# Designing a minibinder against Imm3

The target is the bacterial immunity protein Imm3.

Target sequence: MDKWSYEELQEFIHEDIEEFMGDGLDIRQASSRVQVEYAKSIEDSELEKLIIYMVLCEEGVKHGFLRDDIKEQTQELLRRIDLGYCDPQLSDEERLKLRDDMNRTSSLLA

Starting binder sequence: MKEAKELFEKYLEVSEELGDDDVIMFFAESGLKLVEAGGDVKRIKIFIPNFKYQYEKLKGKYSEEQREIVEKIIEVLKKYVKEN

Modelled complex:
């Protein structure tokens, strides 16, 4: 977590999806590939999982297919983090961005 | 990063000859692209633990040659991160 910025992780996931789809994967396959390639990050950090999954939700909607498991896990994370269990070491700017992104994703999934 | 590129290329060659088509092949393809794009340190910092995680789950299935290559890649990438 302390080796990258919030915006950089978002960019990495967006770029990976674009690259995988450019290689011939559809959005379902590209999303699965991201889950596999970031499995340790997802297991170790609720914040990293949330950031990755919010991007997967955004890309899934953009490309016309969002997997139910990704949607459901993202909604669960949004509930847990709203309950104050997340204590990210984010800058003040990054904290505001996270709140905005979480609200946007919550609306996207509604 | 020339050494990492050559090791990824060797892994892909060896694994293709063995007919492998698994998650470590996908990591090797991704790692090669990452190195060819200039080896962004922050991308590599994320790549290493995720690659190692999947490798450790599956390494019993691989030949000694494949394991030696993967473990050397991880060593080379960790050294690169420490130096940058």
């Amino acid at each position: 977590m302390d080796k990258w910025s919030y915006e950089e992780l978002q960019e990495f996931i967006h770029e990976d999806i674009e690259e995988f789809m450019g290689d011939g994967l559809d959005i379902r396959q590209a999303s699965s590939r991201v889950q596999v390639e970031y499995a340790k990050s997802i297991e170790d950090s609720e914040l990293e999982k949330l950031i990755i999954y919010m991007v997967l939700c955004e890309e899934g909607v953009k490309h016309g297919f969002l997997r139910d498991d990704i949607k459901e896990q993202t909604q669960e994370l949004l509930r847990r983090i709203d309950l104050g269990y997340c204590d990210p070491q984010l800058s003040d700017e990054e904290r505001l961005k996270l709140r905005d992104d979480m609200n946007r994703t919550s609306s996207l999934l509604a | 990063m020339k050494e990492a590129k050559e090791l990824f290329e060797k892994y892909l060659e060896v694994s293709e000859e063995l007919g492998d088509d698994d998650v470590i092949m996908f990591f090797a393809e991704s790692g090669l692209k990452l190195v060819e794009a200039g080896g962004d340190v922050k991308r590599i910092k994320i790549f290493i633990p995720n690659f190692k995680y999947q490798y450790e789950k599956l390494k019993g299935k691989y030949s000694e040659e494949q394991r030696e290559i993967v473990e050397k890649i991880i060593e080379v990438l960790k050294k690169y991160v420490k130096e940058n």

All structures and binding effects here are predictions, as none of these binders has been made or assayed.

## E29R/I46L

The first mutant edits two residues of the starting binder: E29 in helix 2, which has no lasting contact with the target, and I46 in helix 3, which rests against target W4, F12 and Y38. Predicted affinity is higher, and the mutant becomes the running best. R29 forms no lasting contact either, while L46 meets the same aromatic residues. Leucine may fit them better, though this pair alone cannot assign the credit.

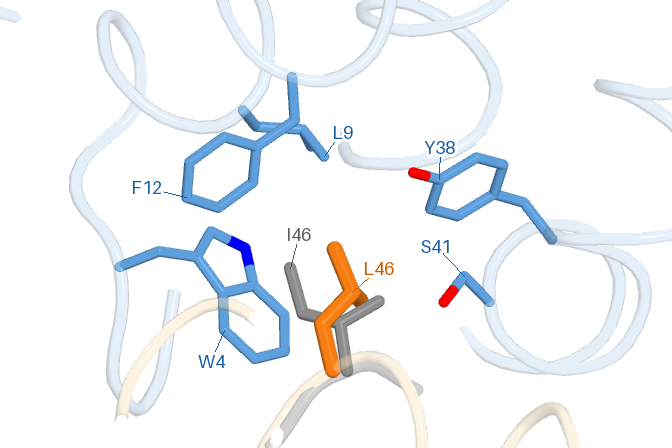
I46L is shown near target W4, F12 and Y38, with the old side chain gray, the new one orange and target residues blue. Dashes in these pictures mark polar contacts in a single prediction; the text goes by what most predictions agree on, which may be fewer bonds.

## F26E/N50I

Binder F26 lies against target F20, R33, V36 and E37. Binder N50 touches target E37 and Y38, and hydrogen-bonds to S41 and the backbone of A39, K40 and S41. With both replaced, the mutant ranks far below the running best and is dropped. It cannot be placed reliably on the target. Isoleucine's inability to form side-chain hydrogen bonds is a plausible cause, as is the new negative charge near target E37.

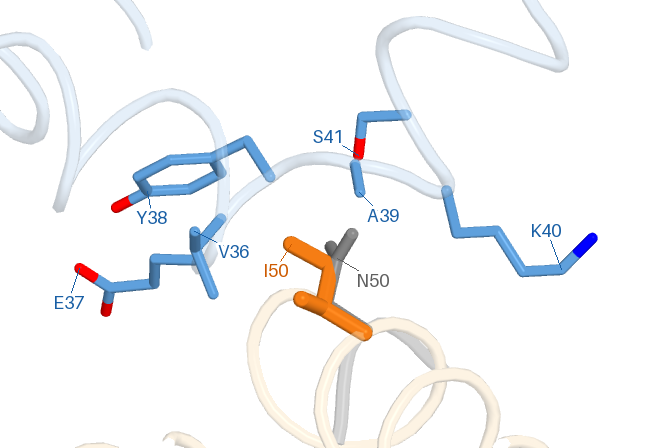
N50I is overlaid on the earlier design's pose, beside target V36 through S41.

## V23I/Y53K

On the binder, V23 touches target V36, while Y53 lies against target A39, K40 and E43 and hydrogen-bonds to E43. The edits are predicted to be strongly deleterious, and neither is kept. No dependable binding mode emerges. Lysine may be a poor substitute for the broad tyrosine ring, or the larger isoleucine may crowd its site.

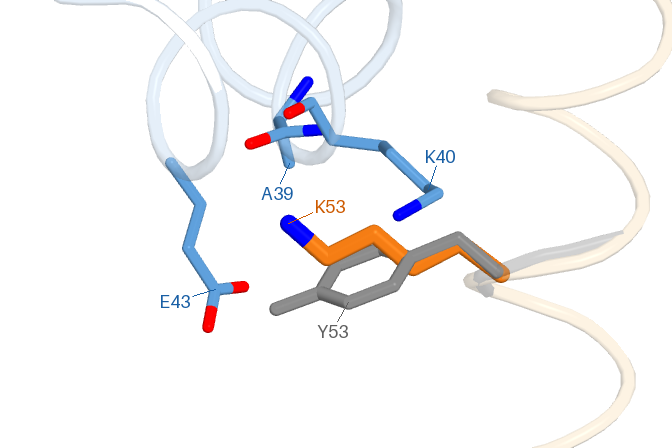
Y53K is superimposed on the earlier design's pose, near target A39, K40 and E43.

## L46I

This edit returns binder L46, which contacts target W4, F12 and Y38, to isoleucine. Predicted affinity is lower, so leucine stays. I46 reaches the same residues, but binder K42 loses its contact with target K3. Because binder R29 is unchanged, the comparison isolates a preference for leucine, probably reflecting shape: isoleucine branches closer to the backbone and presents a different surface to the rings.

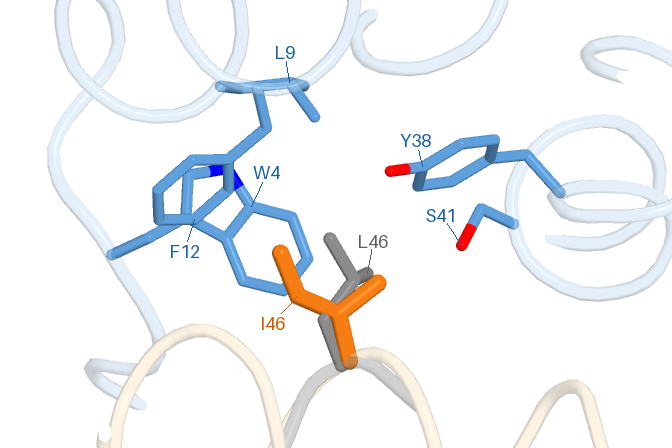
L46I is shown among target W4, L9, F12 and Y38.

## L46M/Y53I

Binder L46 sits in the target's W4, F12 and Y38 cluster, and binder Y53 spans target A39, K40 and E43. This mutant ranks much worse and is set aside. Its position on the target is uncertain, so new contacts cannot be assigned. Losing the tyrosine ring and its hydrogen bond is again a candidate cause, although the more flexible methionine may contribute.

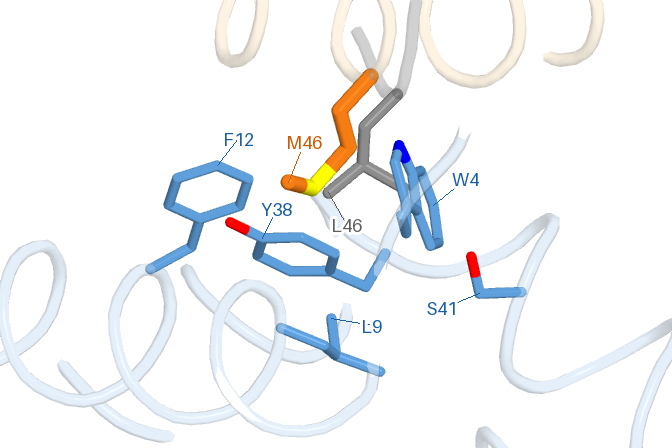
L46M appears with target W4, F12 and Y38.

## F27Y/Q54M

In the running best, F27 touches target E37 and Q54 hydrogen-bonds to the backbone of target V36. The pair is predicted to destabilize the complex greatly and is not retained. Y27 adds hydrogen bonds to the backbone of target V36 and E37, but M54 only rests against target A39, and binder Y53 loses its hydrogen bond to target E43. The lost bonds may matter more than those gained.

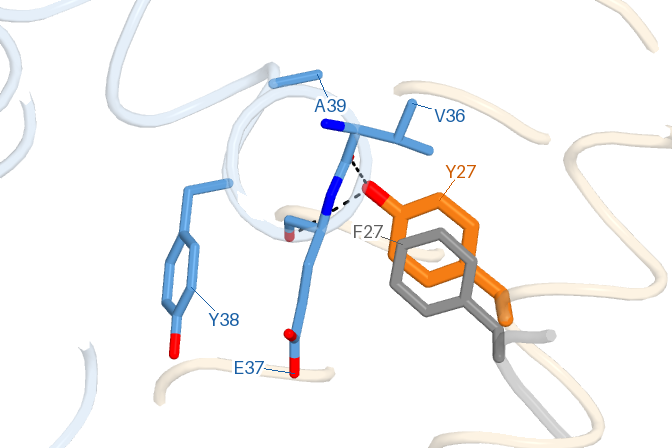
F27Y is shown beside target V36, E37, Y38 and A39.

## F26Q/K78E

Binder F26 covers target F20, R33, V36 and E37, whereas K78, in helix 4, has no persistent target contact. Predicted affinity is higher, and both edits enter the running best. Q26 touches only target R33, and E78 finds no partner. Elsewhere, binder S30 gains a hydrogen bond to target E37, binder K42 a contact with target F12, and binder K45 a salt bridge to target D2. Glutamine may let the binder settle more favorably, but its effect cannot be separated from the charge reversal at 78.

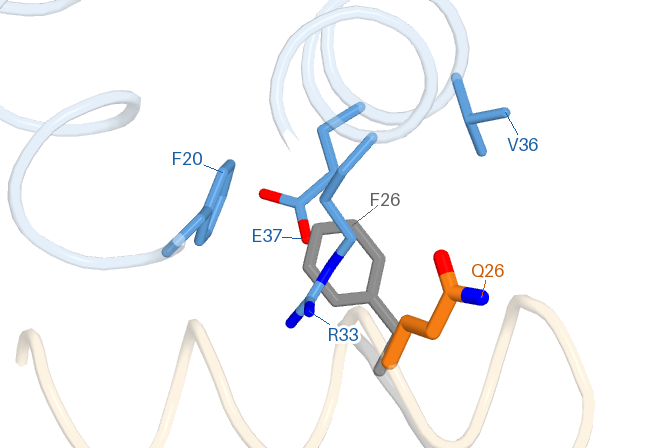
F26Q is shown with target F20, R33, V36 and E37.

## E16A

E16, in binder helix 1, makes no sustained contact with the target. Its replacement is predicted to be beneficial, giving a new running best. A16 makes none either, so contacts do not explain the gain. Alanine's helix preference, or less negative charge near an acidic target, could play a part.

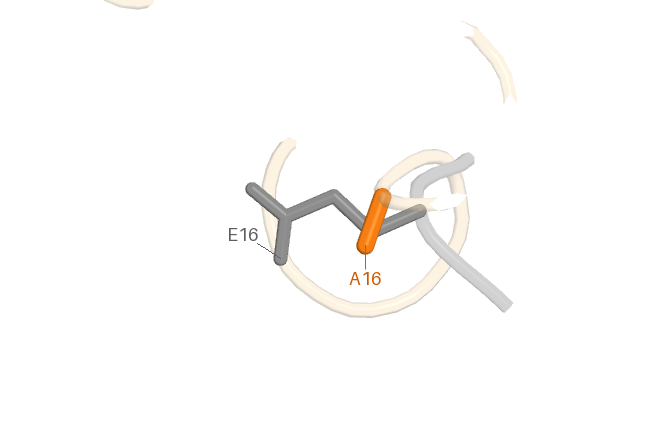
E16A is shown with no target residue near enough to draw.

## K33Y/N50M

Binder K33 forms salt bridges with target E19 and D23, and binder N50 hydrogen-bonds to the target backbone from A39 to S41. Editing both gives a mutant that ranks far lower and is discarded. No reliable placement is found. Like isoleucine, methionine cannot reproduce the hydrogen bonds of the asparagine amide, which makes N50M a likely culprit without clearing K33Y.

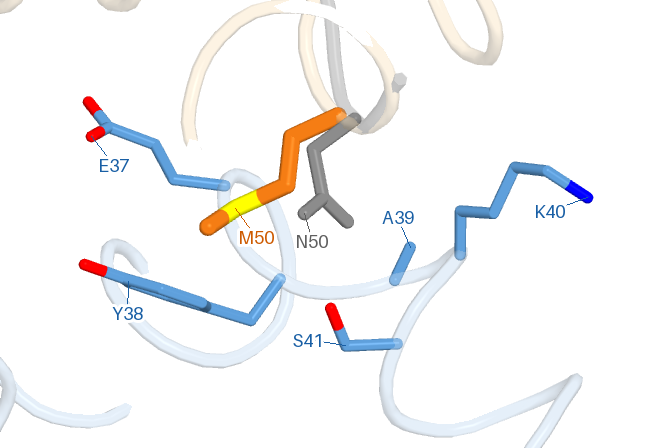
N50M is laid over the earlier design's pose, next to target E37 through S41.

## F27Y/R43K

Binder F27 contacts target E37, while binder R43 leans on target F12 and forms salt bridges with E15 and D16. The mutant ranks worse, leaving the running best unchanged. Y27 again bonds to the backbone of target V36 and E37, and K43 keeps target F12 and D16 but loses E15. Arginine's broader charged group may hold the acidic pair more securely, or the tyrosine hydroxyl may be costly to bury.

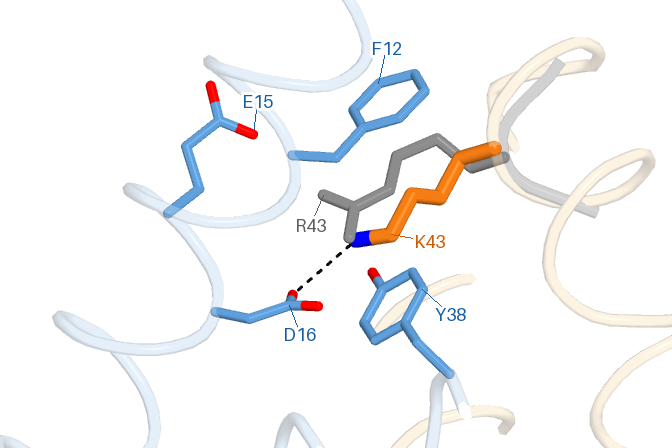
R43K is shown facing target F12, E15 and D16.

## R43K/L46K

Lysine replaces both binder R43, paired with target E15 and D16, and binder L46, nestled against target W4, F12 and Y38. Predicted affinity is much lower, and the edits are dropped. This time K43 keeps both salt bridges. K46 gains a hydrogen bond to target S41 and a salt bridge to target E48 but leaves W4, and binder K42 and K45 lose packing near the target's N terminus. Placing a charge in the aromatic cluster probably costs more than the new bonds repay.

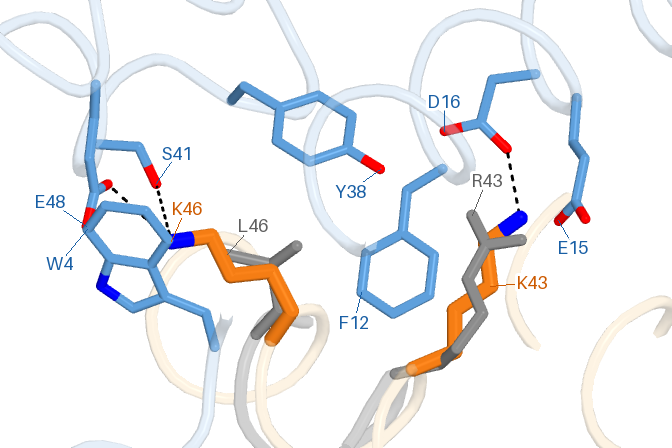
R43K/L46K is shown with target W4, F12, E15, D16, Y38, S41 and E48.

## K42A/K45M

These binder lysines face the target's N-terminal region: K42 touches D2 and K3 and forms a salt bridge with E8, and K45 forms one with D2. Removing both is predicted to be highly deleterious, so they stay. A42 touches only target F12, and M45 lies against target D2 and K3. Nonpolar contact apparently does not replace the charge pairing, though each edit's share is unknown.

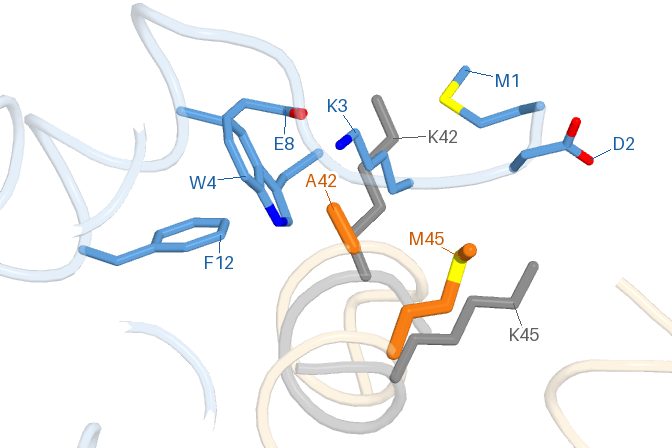
K42A/K45M appears beside target D2, K3, E8 and F12.

## K45R

Here only binder K45 changes, a residue that touches target D2 and pairs with its charge. The mutant ranks far worse and is not carried forward. R45 still touches target D2, but a hydrogen bond to its backbone replaces the salt bridge, and binder K42 loses contact with target K3. Positive charge alone seems insufficient, with lysine's geometry better suited to this loop.

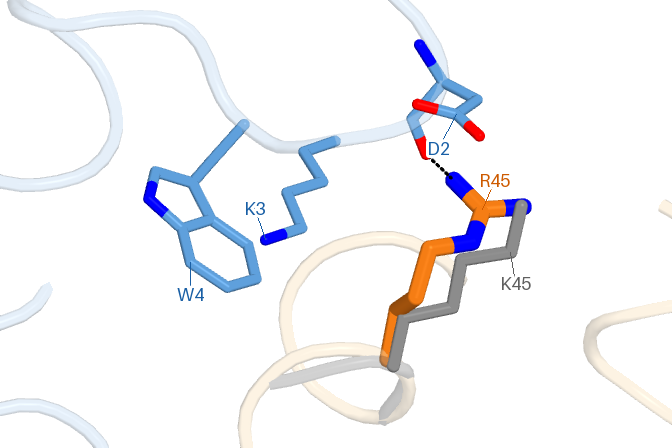
K45R is shown near target D2, K3 and W4.

## K42A/L46F

Binder K42 engages target D2, K3 and E8, and binder L46 meets target W4, F12 and Y38. Together the edits are predicted to destabilize the complex severely, and the running best stands. A42 touches target F12 but has no salt bridge to E8, while F46 gains target L9 and gives up Y38. The missing charge, the bulkier ring or both could be responsible.

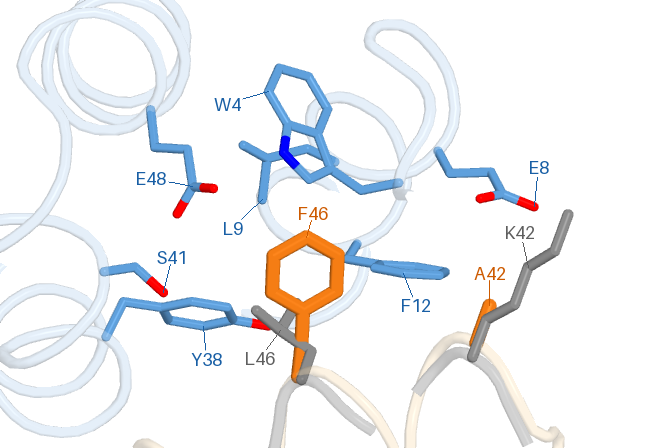
K42A/L46F is shown with target W4, E8, L9, F12 and Y38.

## K33S

Serine replaces binder K33, the helix 2 partner of target E19 and D23. The edit is predicted to be neutral and is not adopted. S33 hydrogen-bonds to target E19 in place of the salt bridges. Binder R43 gains a bond to the backbone of target F12, and binder K45 loses packing against target D2. The original bridges may add little, perhaps because water competes for them.

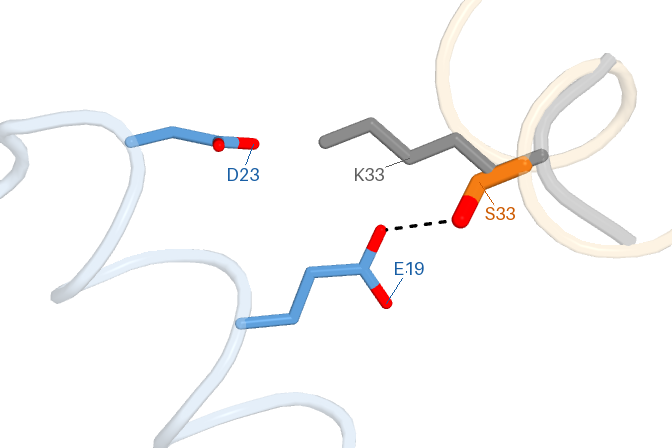
K33S is shown opposite target E19 and D23.

## L46F/Y53H

Both edits lie in binder helix 3, where L46 contacts target W4, F12 and Y38, and Y53 contacts target A39, K40 and E43. Predicted affinity is far lower, so neither is kept. F46 adds target L9, H53 retains a hydrogen bond to target E43, and binder K57 gains a salt bridge to that glutamate. However, binder N50 loses its bond to the backbone of target A39, and binder K42 and K45 lose packing on the target's N-terminal loop. The altered rings may shift the helix out of its preferred position.

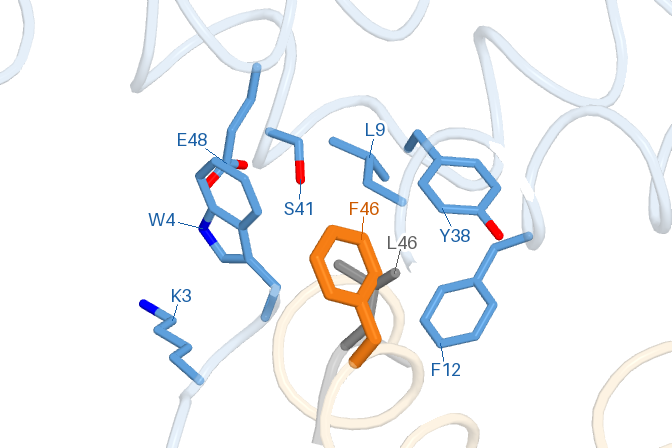
L46F appears among target W4, L9, F12 and Y38.

## K33T

Binder K33, with its salt bridges to target E19 and D23, becomes threonine. The mutant ranks about level with the running best, which keeps lysine. Like serine, T33 hydrogen-bonds to target E19, suggesting that a small polar residue serves about as well as a charge here.

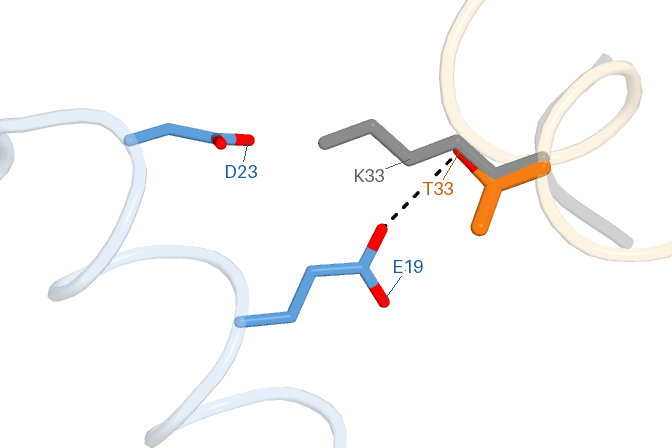
K33T is shown with target E19 and D23.

## Final design: E16A/F26Q/E29R/I46L/K78E

The overall best is the running best reached with E16A. It ranks far higher than the starting binder, and its interface is predicted with confidence.

Final sequence: MKEAKELFEKYLEVSAELGDDDVIMQFARSGLKLVEAGGDVKRIKLFIPNFKYQYEKLKGKYSEEQREIVEKIIEVLEKYVKEN

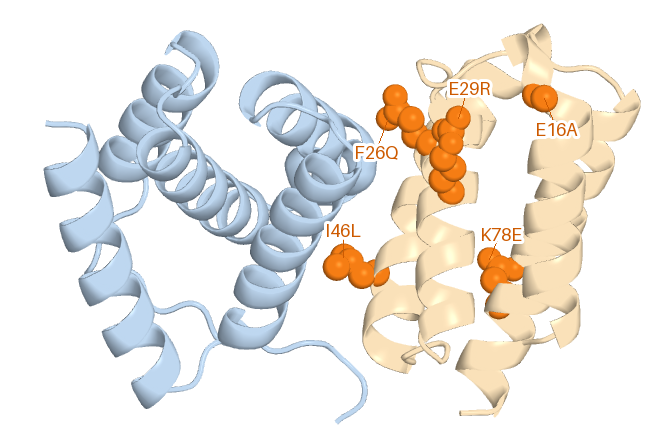
The final complex is shown with the target pale blue, the binder pale orange and side chains that differ from the start as orange spheres.

## What Imm3 wants from a binder

The predictions favor an interface carried mainly by binder helix 3. Single edits support leucine over isoleucine at 46, against target W4, F12 and Y38, and lysine over arginine at 45, opposite target D2. Paired edits suggest, less directly, keeping K42 for target E8, R43 for target E15 and D16, the N50 amide for the target backbone from A39 to S41, and the Y53 ring and hydroxyl for target A39, K40 and E43. The same holds for Q54, which bonds to the backbone of target V36.

Binder helix 2 appears more tolerant in places. Glutamine is accommodated at 26, where it hydrogen-bonds to target R33 in the final model, and binder position 33 accepts lysine, serine or threonine.

The predictions disfavor mutants with a charge or an aromatic ring at 46, a nonpolar residue at 42, 50 or 54, tyrosine at 27, or a replacement for Y53, although each of these came with a second edit. Extra contacts do not ensure higher predicted affinity, especially when those of helix 3 are disturbed.